# Editing a minibinder against a flavodoxin domain

How do you grip a surface that is greasy in the middle and positively charged around the edge? That is the problem posed by this site on a flavodoxin domain-containing protein from Eubacteriales. Methionines, leucines and a tyrosine lie among arginines, whose long side chains offer both a surface to pack against and a charge to reckon with.

Target sequence: MKTVIIYGSCYGTSERYARELARQTGAELHAAKDLRDLTGCGLAVHIGGLYAGGLAGLRQTLRLLPPDCWLMAVTVGLADPALPENVRNIRASLDRQIPPDVRERTLFYHLRGGIRYDRLSLRHRVMMGMLRQTLLRRPAASLTEEDRLLLETYGKEVDFTDLSALEPIAGVILSPKRP

Starting binder, 76 residues: MSDESKSLMIDLAKNINQALSLFKEGEIDKEMAQNLADFLFSSYIKAFEAIGDTSDEVKNGVQFLRDKVKRVLSSH

Computed backbone of the complex, before any changes:
């Protein structure tokens, strides 16, 4: 089964995860912005940062996804995915992005990443400022842990990256069995 | 509208217009602009509810901005 790894890079940690996964599995690697074709792909592994409730770069992968190809949606966020509420919140955000027919052939994984504000492009820095301002207007009780961590870490260097969390993902990619 | 509600509406309008400006300048694509707008609307609707303003004035103001987003994103 041909596997292609795609990364949607907003904050840099998605690319780090994607490059390490490609190293471990030998799978083909592309940035979402450079992805042109998924013909012959049986498993598309999309690793993207969370922003504004969406998975960065996923639209390009979905546009090119073959009808029989499985999607592995790997989110990179600030919240701890060991806590089930955090996973539920992330999944609720993704339900709007992934069409129902694709969702039936999607595997989900959730990783922690980080944000380096000194390395963000101007446009991403403006977007992060808008997100912060917007979250500050919301009632504190309505904020998810992802939201609270975004506020707490705003403008700072933070890195929760854990490359060992790739082990289950690599296991699926290297498995001789098919979804 | 209360002063607090006016402040929320002004902030929502400014943020919506900034998102649309980034889109028109080619800095973000249509899907990213739509996602950001949806996040802004959802978040500010919660902010209005928290201060107890579910008036028709708020609903109409939000709808005006939704219609603007639809027009701008449809024209590009």
């Amino acid at each position: 089964m041909k596997t292609v790894i795609i990364y949607g890079s907003c904050y840099g940690t998605s690319e780090r995860y994607a490059r390490e996964l490609a190293r471990q599995t030998g799978a083909e690697l592309h940035a979402a912005k450079d992805l042109r074709d998924l013909t012959g792909c049986g498993l598309a592994v999309h690793i993207g940062g969370l922003y504004a409730g969406g998975l960065a770069g996923l639209r390009q992968t979905l546009r090119l996804l073959p009808p029989d190809c499985w999607l592995m949606a790997v989110t990179v966020g600030l919240a701890d995915p060991a806590l089930p509420e955090n996973v539920r919140n992330i999944r609720a955000s993704l339900d709007r992005q992934i069409p129902p027919d694709v969702r039936e052939r999607t595997l989900f994984y959730h990783l922690r990443g980080g944000i380096r504000y000194d390395r963000l492009s101007l446009r991403h820095r403006v977007m992060m400022g808008m997100l912060r301002q917007t979250l500050l207007r919301r009632p504190a009780a309505s904020l998810t842990e992802e939201d609270r961590l975004l506020l707490e870490t705003y403008g700072k260097e933070v890195d929760f990256t854990d490359l060992s969390a790739l082990e289950p993902i690599a296991g699926v990619i290297l498995s001789p069995k098919r979804p | 509208m209360s002063d607090e509600s006016k402040s929320l509406m002004i902030d929502l309008a400014k943020n919506i217009n900034q998102a649309l400006s980034l889109f028109k300048e080619g800095e973000i694509d249509k899907e990213m602009a739509q996602n950001l707008a949806d996040f802004l609307f959802s978040s500010y609707i919660k902010a209005f509810e928290a201060i107890g303003d579910t008036s028709d004035e708020v609903k109409n103001g939000v709808q005006f901005l939704r219609d603007k987003v639809k027009r701008v994103l449809s024209s590009h």

All structures and effects described here are computed, not measured. Each mutant is made from, and compared with, the best design so far, which I call the parent sequence. Of the residues discussed, those numbered up to 50 are the binder's, and those from 51 onward are the target's.

## E31Q

Binder E31, in helix 2, packs against target R59. Next to the parent sequence, the E31Q variant is predicted to bind far worse, with no reliable bound arrangement. Glutamine is about the same size as glutamate but neutral, so the negative charge near R59 probably matters.

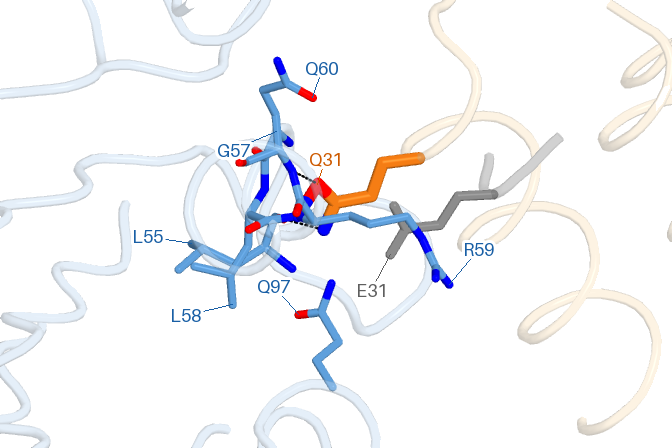
E31Q near target R59 and Q97, with the old side chain gray, the new one orange and target residues blue. Here and below, any dashes link polar atoms that lie close in one sampled model; the discussion ignores those that don't recur across predictions.

## D11L and K46E

D11, in helix 1, forms a salt bridge with target R137, while K46, in helix 2, sits near the like charge of R138. Predicted binding after these edits is much weaker, and the binder has no dependable placement. Losing the bridge may outweigh any relief of repulsion, but the two effects cannot be separated.

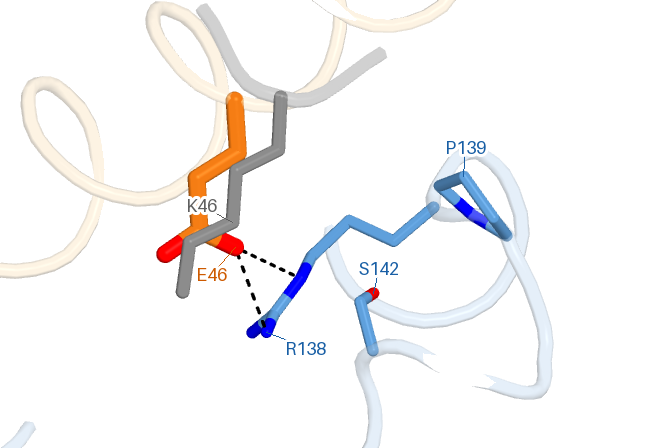
K46E beside target R138, P139 and S142.

## E27A, L40P and A47F

Loop residue E27 packs on target R123 and shares a backbone hydrogen bond with it. In helix 2, L40 rests on T134 and A47 grazes R137 and P139. The thing to know about this trio is that it sharply weakens the modelled interaction, leaving the docking uncertain. A mid-helix proline is one suspect, since it lacks the backbone NH that a helix uses for hydrogen bonding.

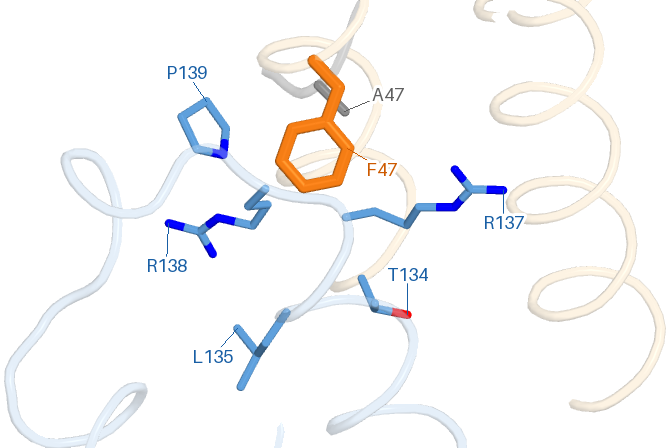
A47F overlaid on the parent's pose, near target T134, R137 and P139.

## E31T and M32A

E31 lies against target R59, and its neighbor M32 against Y51 and M127. Compared with the parent sequence, this mutant is expected to bind far worse. No convincing complex emerges. Removing the acid at 31 was already costly by itself, so we learn little about M32A.

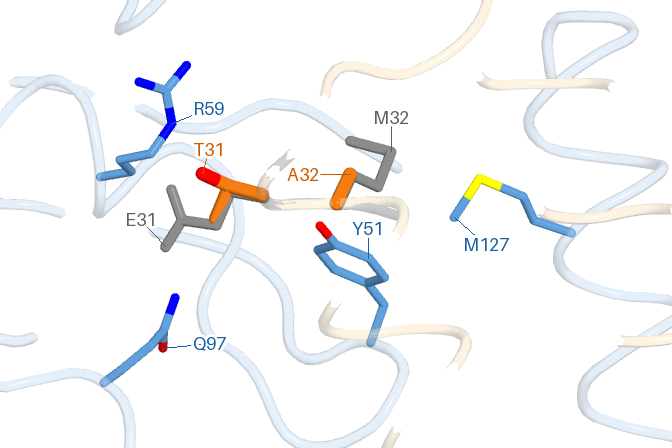
E31T and M32A overlaid on the parent's pose, with target Y51, R59 and M127.

## K46L

K46 holds its positive charge close to target R138. Computed binding after K46L is much stronger, and this mutant becomes the parent sequence. Leucine only brushes R138, P139 and S142, so the gain probably comes from removing repulsion more than from new packing. Leucine also sits comfortably in a helix.

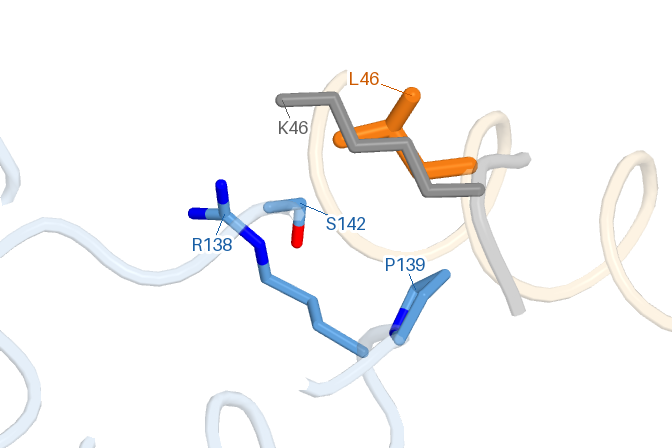
K46L beside target R138, P139 and S142.

## L36G and Y44A

In helix 2, L36 packs on target M130, and Y44 on T134 and R137. Together these edits greatly weaken the predicted interaction, and the model cannot place the binder with confidence. Both remove packing surface, and glycine tends to loosen a helix as well.

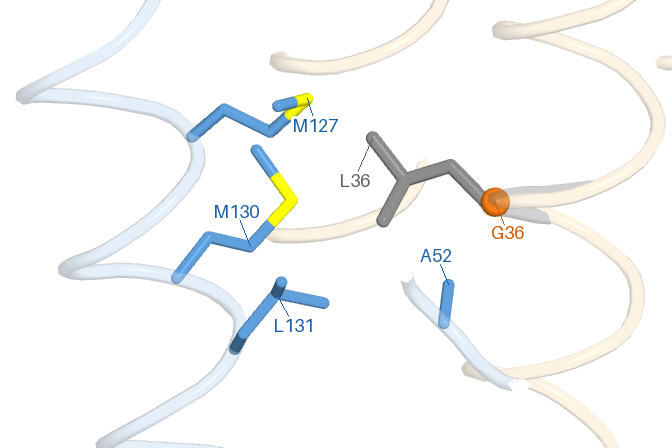
L36G overlaid on the parent's pose, among target A52, M127, M130 and L131.

## L8Y and L22F

In helix 1, L8 leans on target R137, while L22 hardly reaches R123 and M130. Next to the parent sequence, this variant is predicted to bind better, and both edits carry forward.

F22 now packs on R123, V126 and M127. Y8 keeps the R137 contact, and binder D11 adds packing there. The larger ring at 22 plausibly fills space that leucine left open, though neither edit is tested alone.

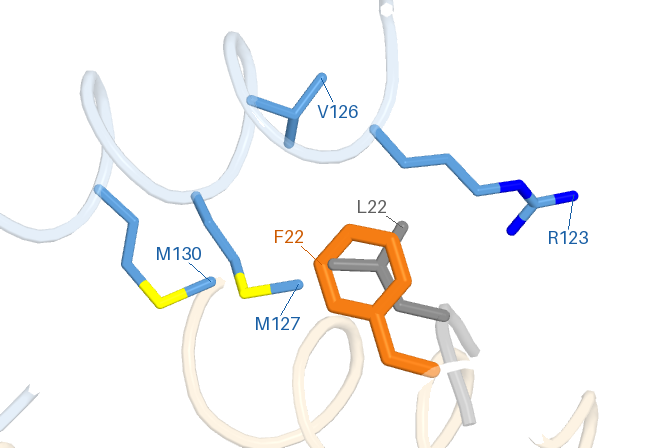
L22F beside target R123, V126, M127 and M130.

## E25A, D29F, F39I and L46R

E25 forms a salt bridge with target R123, and D29 skims R59. F39 packs on L131, T134 and L135, while L46 lightly meets R138, P139 and S142. Expected binding after these edits is far weaker, with no settled binding mode. Two acids disappear, a hydrophobic contact shrinks and positive charge returns beside R138. Any of these could contribute.

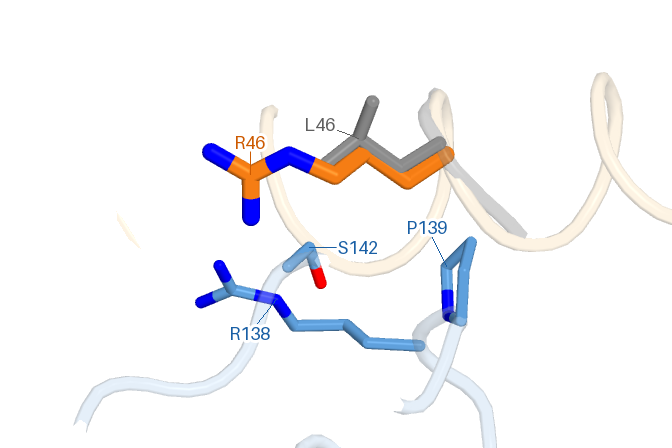
L46R overlaid on the parent's pose, near target R138, P139 and S142.

## D11K, F22L and L40A

D11 packs and pairs with target R137, F22 covers R123, V126 and M127, and L40 touches M130 and T134. This combination severely weakens the computed interaction, and no trustworthy pose remains. The likely trouble is that lysine turns an attraction into a repulsion while the other edits thin the hydrophobic contact.

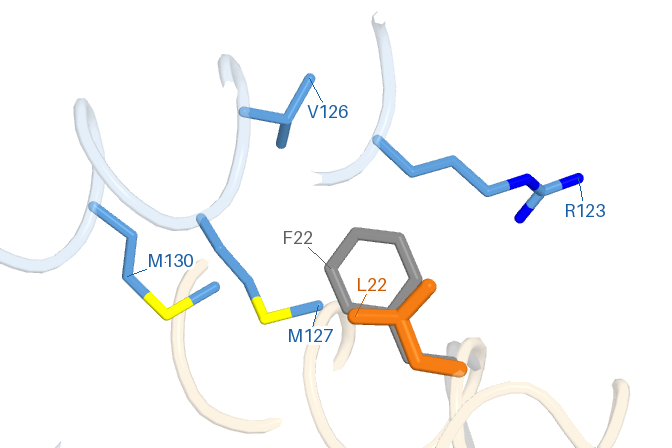
F22L overlaid on the parent's pose, with target R123, V126 and M127.

## F22E, E27W, Y44L and A47K

F22 lies across target R123, V126 and M127, and E27 forms a salt bridge with R123. Y44 packs on T134 and R137, hydrogen bonding to the latter, and A47 also rests on R137. Against the parent sequence, this mutant is modelled as a far worse binder, without a clear docking position. An acid facing hydrophobic residues, a lost bridge and a lysine beside arginine are all plausible causes.

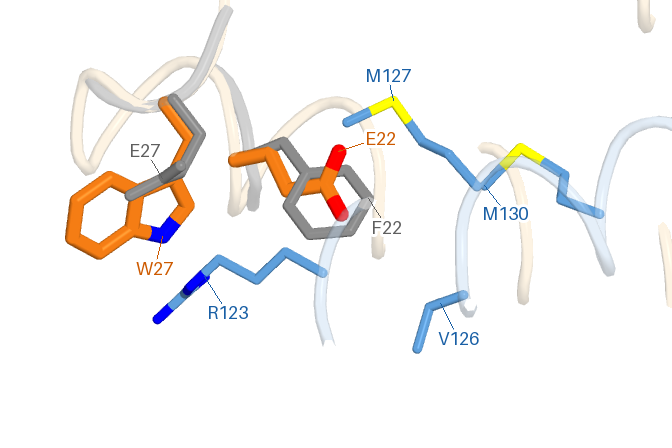
E27W and F22E overlaid on the parent's pose, near target R123, V126 and M127.

## A47W

A47 sets its methyl group against target R137. Predicted binding after A47W is much weaker, and the bound arrangement becomes unreliable. Since this is a single edit, the position itself is implicated: there is probably too little room for tryptophan. That also casts suspicion on the earlier A47F.

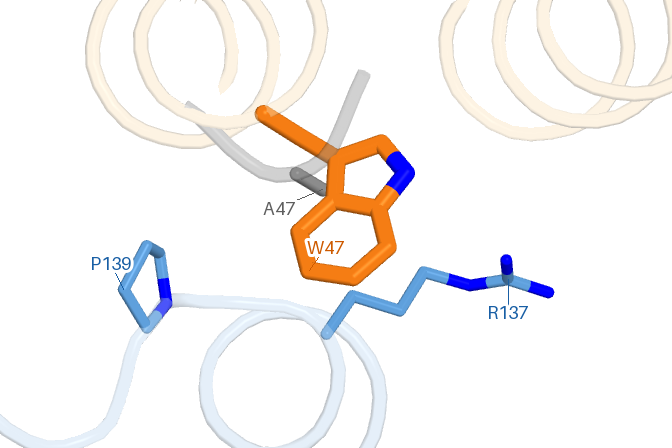
A47W beside target R137 and P139.

## D11E, M32E, L40F and Y44R

D11 pairs with target R137, and M32 packs on Y51. L40 contacts M130 and T134, while Y44 packs on T134 and R137 and hydrogen bonds to R137. The thing to know about this set is that it strengthens the predicted interaction, so all four edits enter the parent sequence.

E11 keeps the bridge and reaches Q133. E32 stays on Y51 and gains a salt bridge with R123, while F40 adds L131 to the packing. R44 hydrogen bonds to Q133 and packs on R137 despite their like charges. Elsewhere, binder N15 gains a hydrogen bond to T134 and I28 meets R123, while E25 loses its R123 bridge and L36 its M130 contact. Longer reach and fuller packing may explain the gain, but no single edit can claim it.

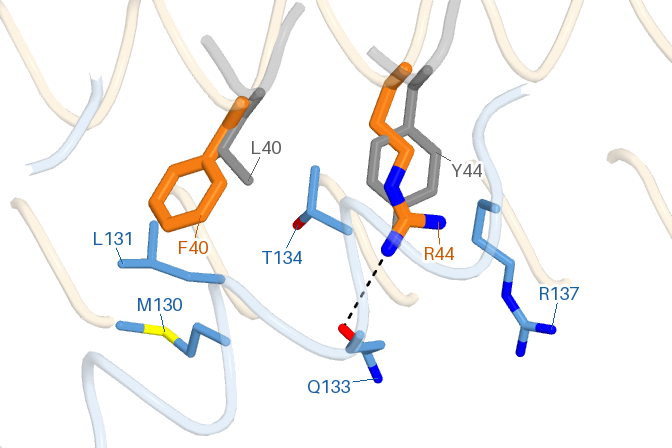
Y44R and L40F among target M130, L131, Q133, T134 and R137.

## E31K and E32Y

E31 packs on target R59, while E32 touches Y51 and pairs with R123. Next to the parent sequence, this variant is expected to bind far worse, and its placement is unresolved. Both edits remove acids near arginines, and K31 probably adds repulsion from R59.

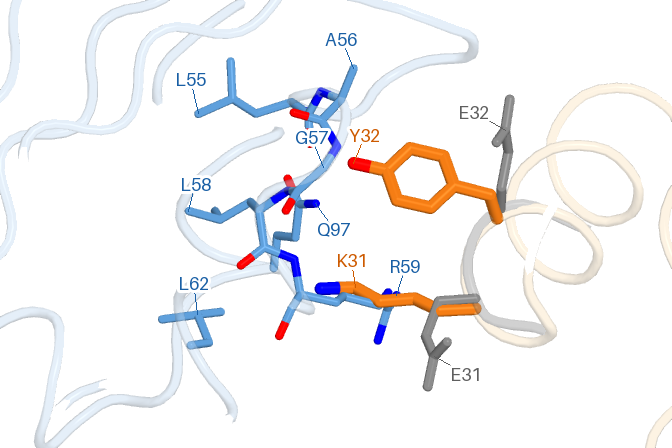
E32Y and E31K overlaid on the parent's pose, near target L58, R59 and Q97.

## Y8L, S21E and N35H

Y8 rests on target R137, S21 makes no consistent contact, and N35, in helix 2, just grazes A52 and Q97. Modelled binding after these edits is stronger, and this mutant becomes the parent sequence.

H35 hydrogen bonds to the backbone of Y51 and A52 and packs on both, plus G54. L8 still meets R137, and E21 remains out of steady contact. Binder S7 gains a hydrogen bond to R137, R44 gains one to T134, and I28 packs on M127. Histidine, a ring that can also hydrogen bond, suits this exposed loop backbone and is the likeliest contributor, although it is not isolated. Tyrosine at 8 appears dispensable.

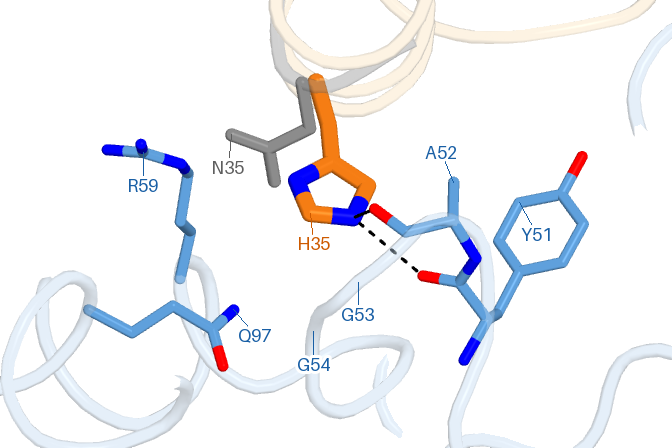
N35H beside target Y51, A52, G53 and G54.

## E11Q, N15D, I28Q and E31A

E11 packs on target Q133 and pairs with R137. N15 touches M130 and hydrogen bonds to Q133 and T134. I28 packs on M127, and E31 on R59. These edits greatly weaken the computed interaction.

Q11 and Q28 retain only glancing contacts, and D15 keeps just the T134 bond. Binder F22 leaves M127, A47 stops packing on R137, and R44 no longer has R137's charge close by. A31 still packs on R59, which again suggests that contact without charge is not enough there, though the loss may be spread over all four edits.

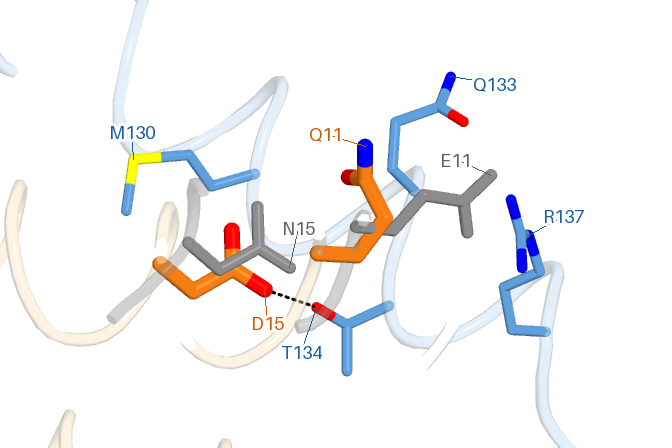
N15D and E11Q near target M130, Q133, T134 and R137.

## S7T and L46H

S7 hydrogen bonds to target R137, and L46 sits lightly by R138, P139 and S142. Relative to the parent sequence, this mutant is predicted to bind far worse. T7 scarcely reaches R137, H46 packs on R138, and binder R44 loses both its hydrogen bond and its packing with T134. The lost hydrogen bonds may outweigh the closer contact at 46.

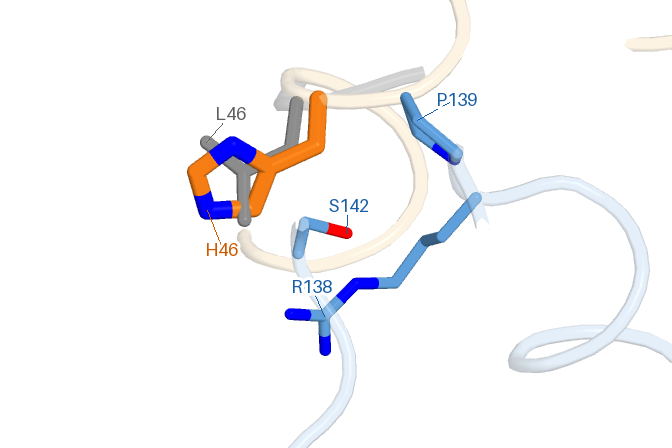
L46H beside target R138, P139 and S142.

## I28A, L36M, F40Q and S43T

I28 packs on target M127, L36 on Y51 and M127, and F40 on M130, L131 and T134. S43 touches R138 and hydrogen bonds to it. Expected binding after these edits is much weaker, with no credible pose. Trimming 28 and making 40 polar probably erodes the hydrophobic center, and the two milder edits cannot be judged separately.

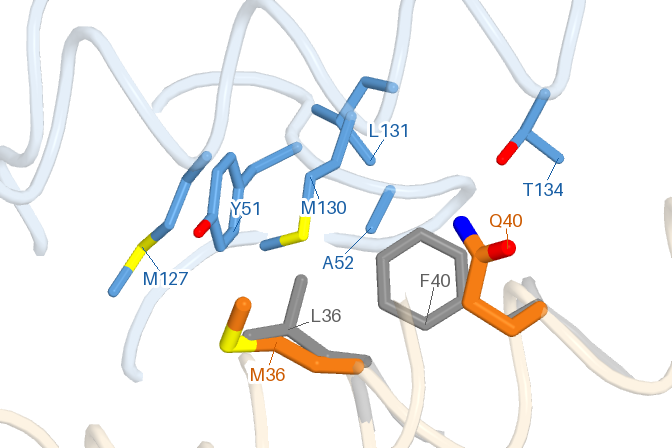
L36M and F40Q overlaid on the parent's pose, among target Y51, M127, M130 and L131.

## S43E and A47Q

S43 hydrogen bonds to target R138, and A47 packs on R137. The thing to know about this pair is that it sharply weakens the predicted interaction.

E43 forms a salt bridge with R138 and packs on T134, Q47 stays on R137 and hydrogen bonds to the T134 backbone, and binder F39 gains G53. However, N15 loses its bonds to Q133 and T134, and H35 stops packing on A52. The longer side chains may shift the binder, gaining local contacts at the expense of distant ones.

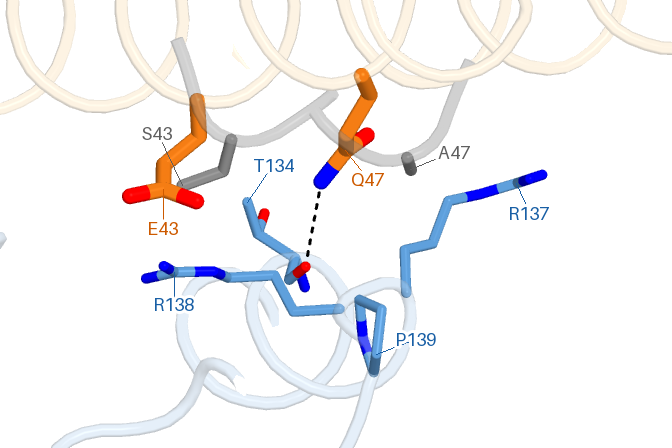
S43E and A47Q near target T134, R137, R138 and P139.

## What this target wants from a binder

The best design overall is the mutant made with Y8L, S21E and N35H. It differs from the start by D11E, S21E, L22F, M32E, N35H, L40F, Y44R and K46L, and is predicted to bind far better, with a confidently modelled interface.

Its sequence: MSDESKSLMIELAKNINQALEFFKEGEIDKEEAQHLADFFFSSRILAFEAIGDTSDEVKNGVQFLRDKVKRVLSSH

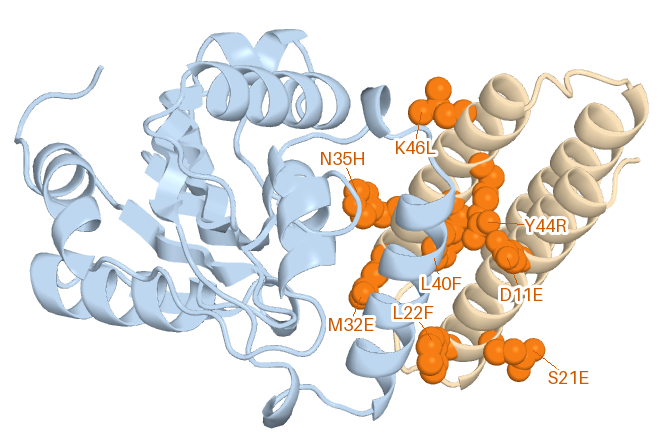
The whole final complex, with the target pale blue, the binder pale orange and side chains that differ from the start as orange spheres.

The predictions favor a well-filled hydrophobic center. Binder F22, I28, L36, F39 and F40 together cover target Y51, V126, M127, M130, L131, T134 and L135. Around that center they favor acids at 11, 27 and 31, facing R137, R123 and R59. They also favor hydrogen bonding from S7 and S43 to R137 and R138, from N15 to Q133 and T134, and from E32 and H35 to the loop at Y51.

The firmest predicted preferences come from single edits: keep glutamate at 31, prefer neutral leucine to lysine at 46, and keep 47 small. The rest is inferred from combinations. On that evidence, avoid shrinking the central side chains or making them polar, putting proline or glycine in helix 2, and adding positive charge at 11, 31 or 46. R44 suggests that a basic residue can be tolerated where it has its own hydrogen bond partner. Even a new salt bridge can accompany a large predicted loss, so judge each edit by what happens across the whole interface.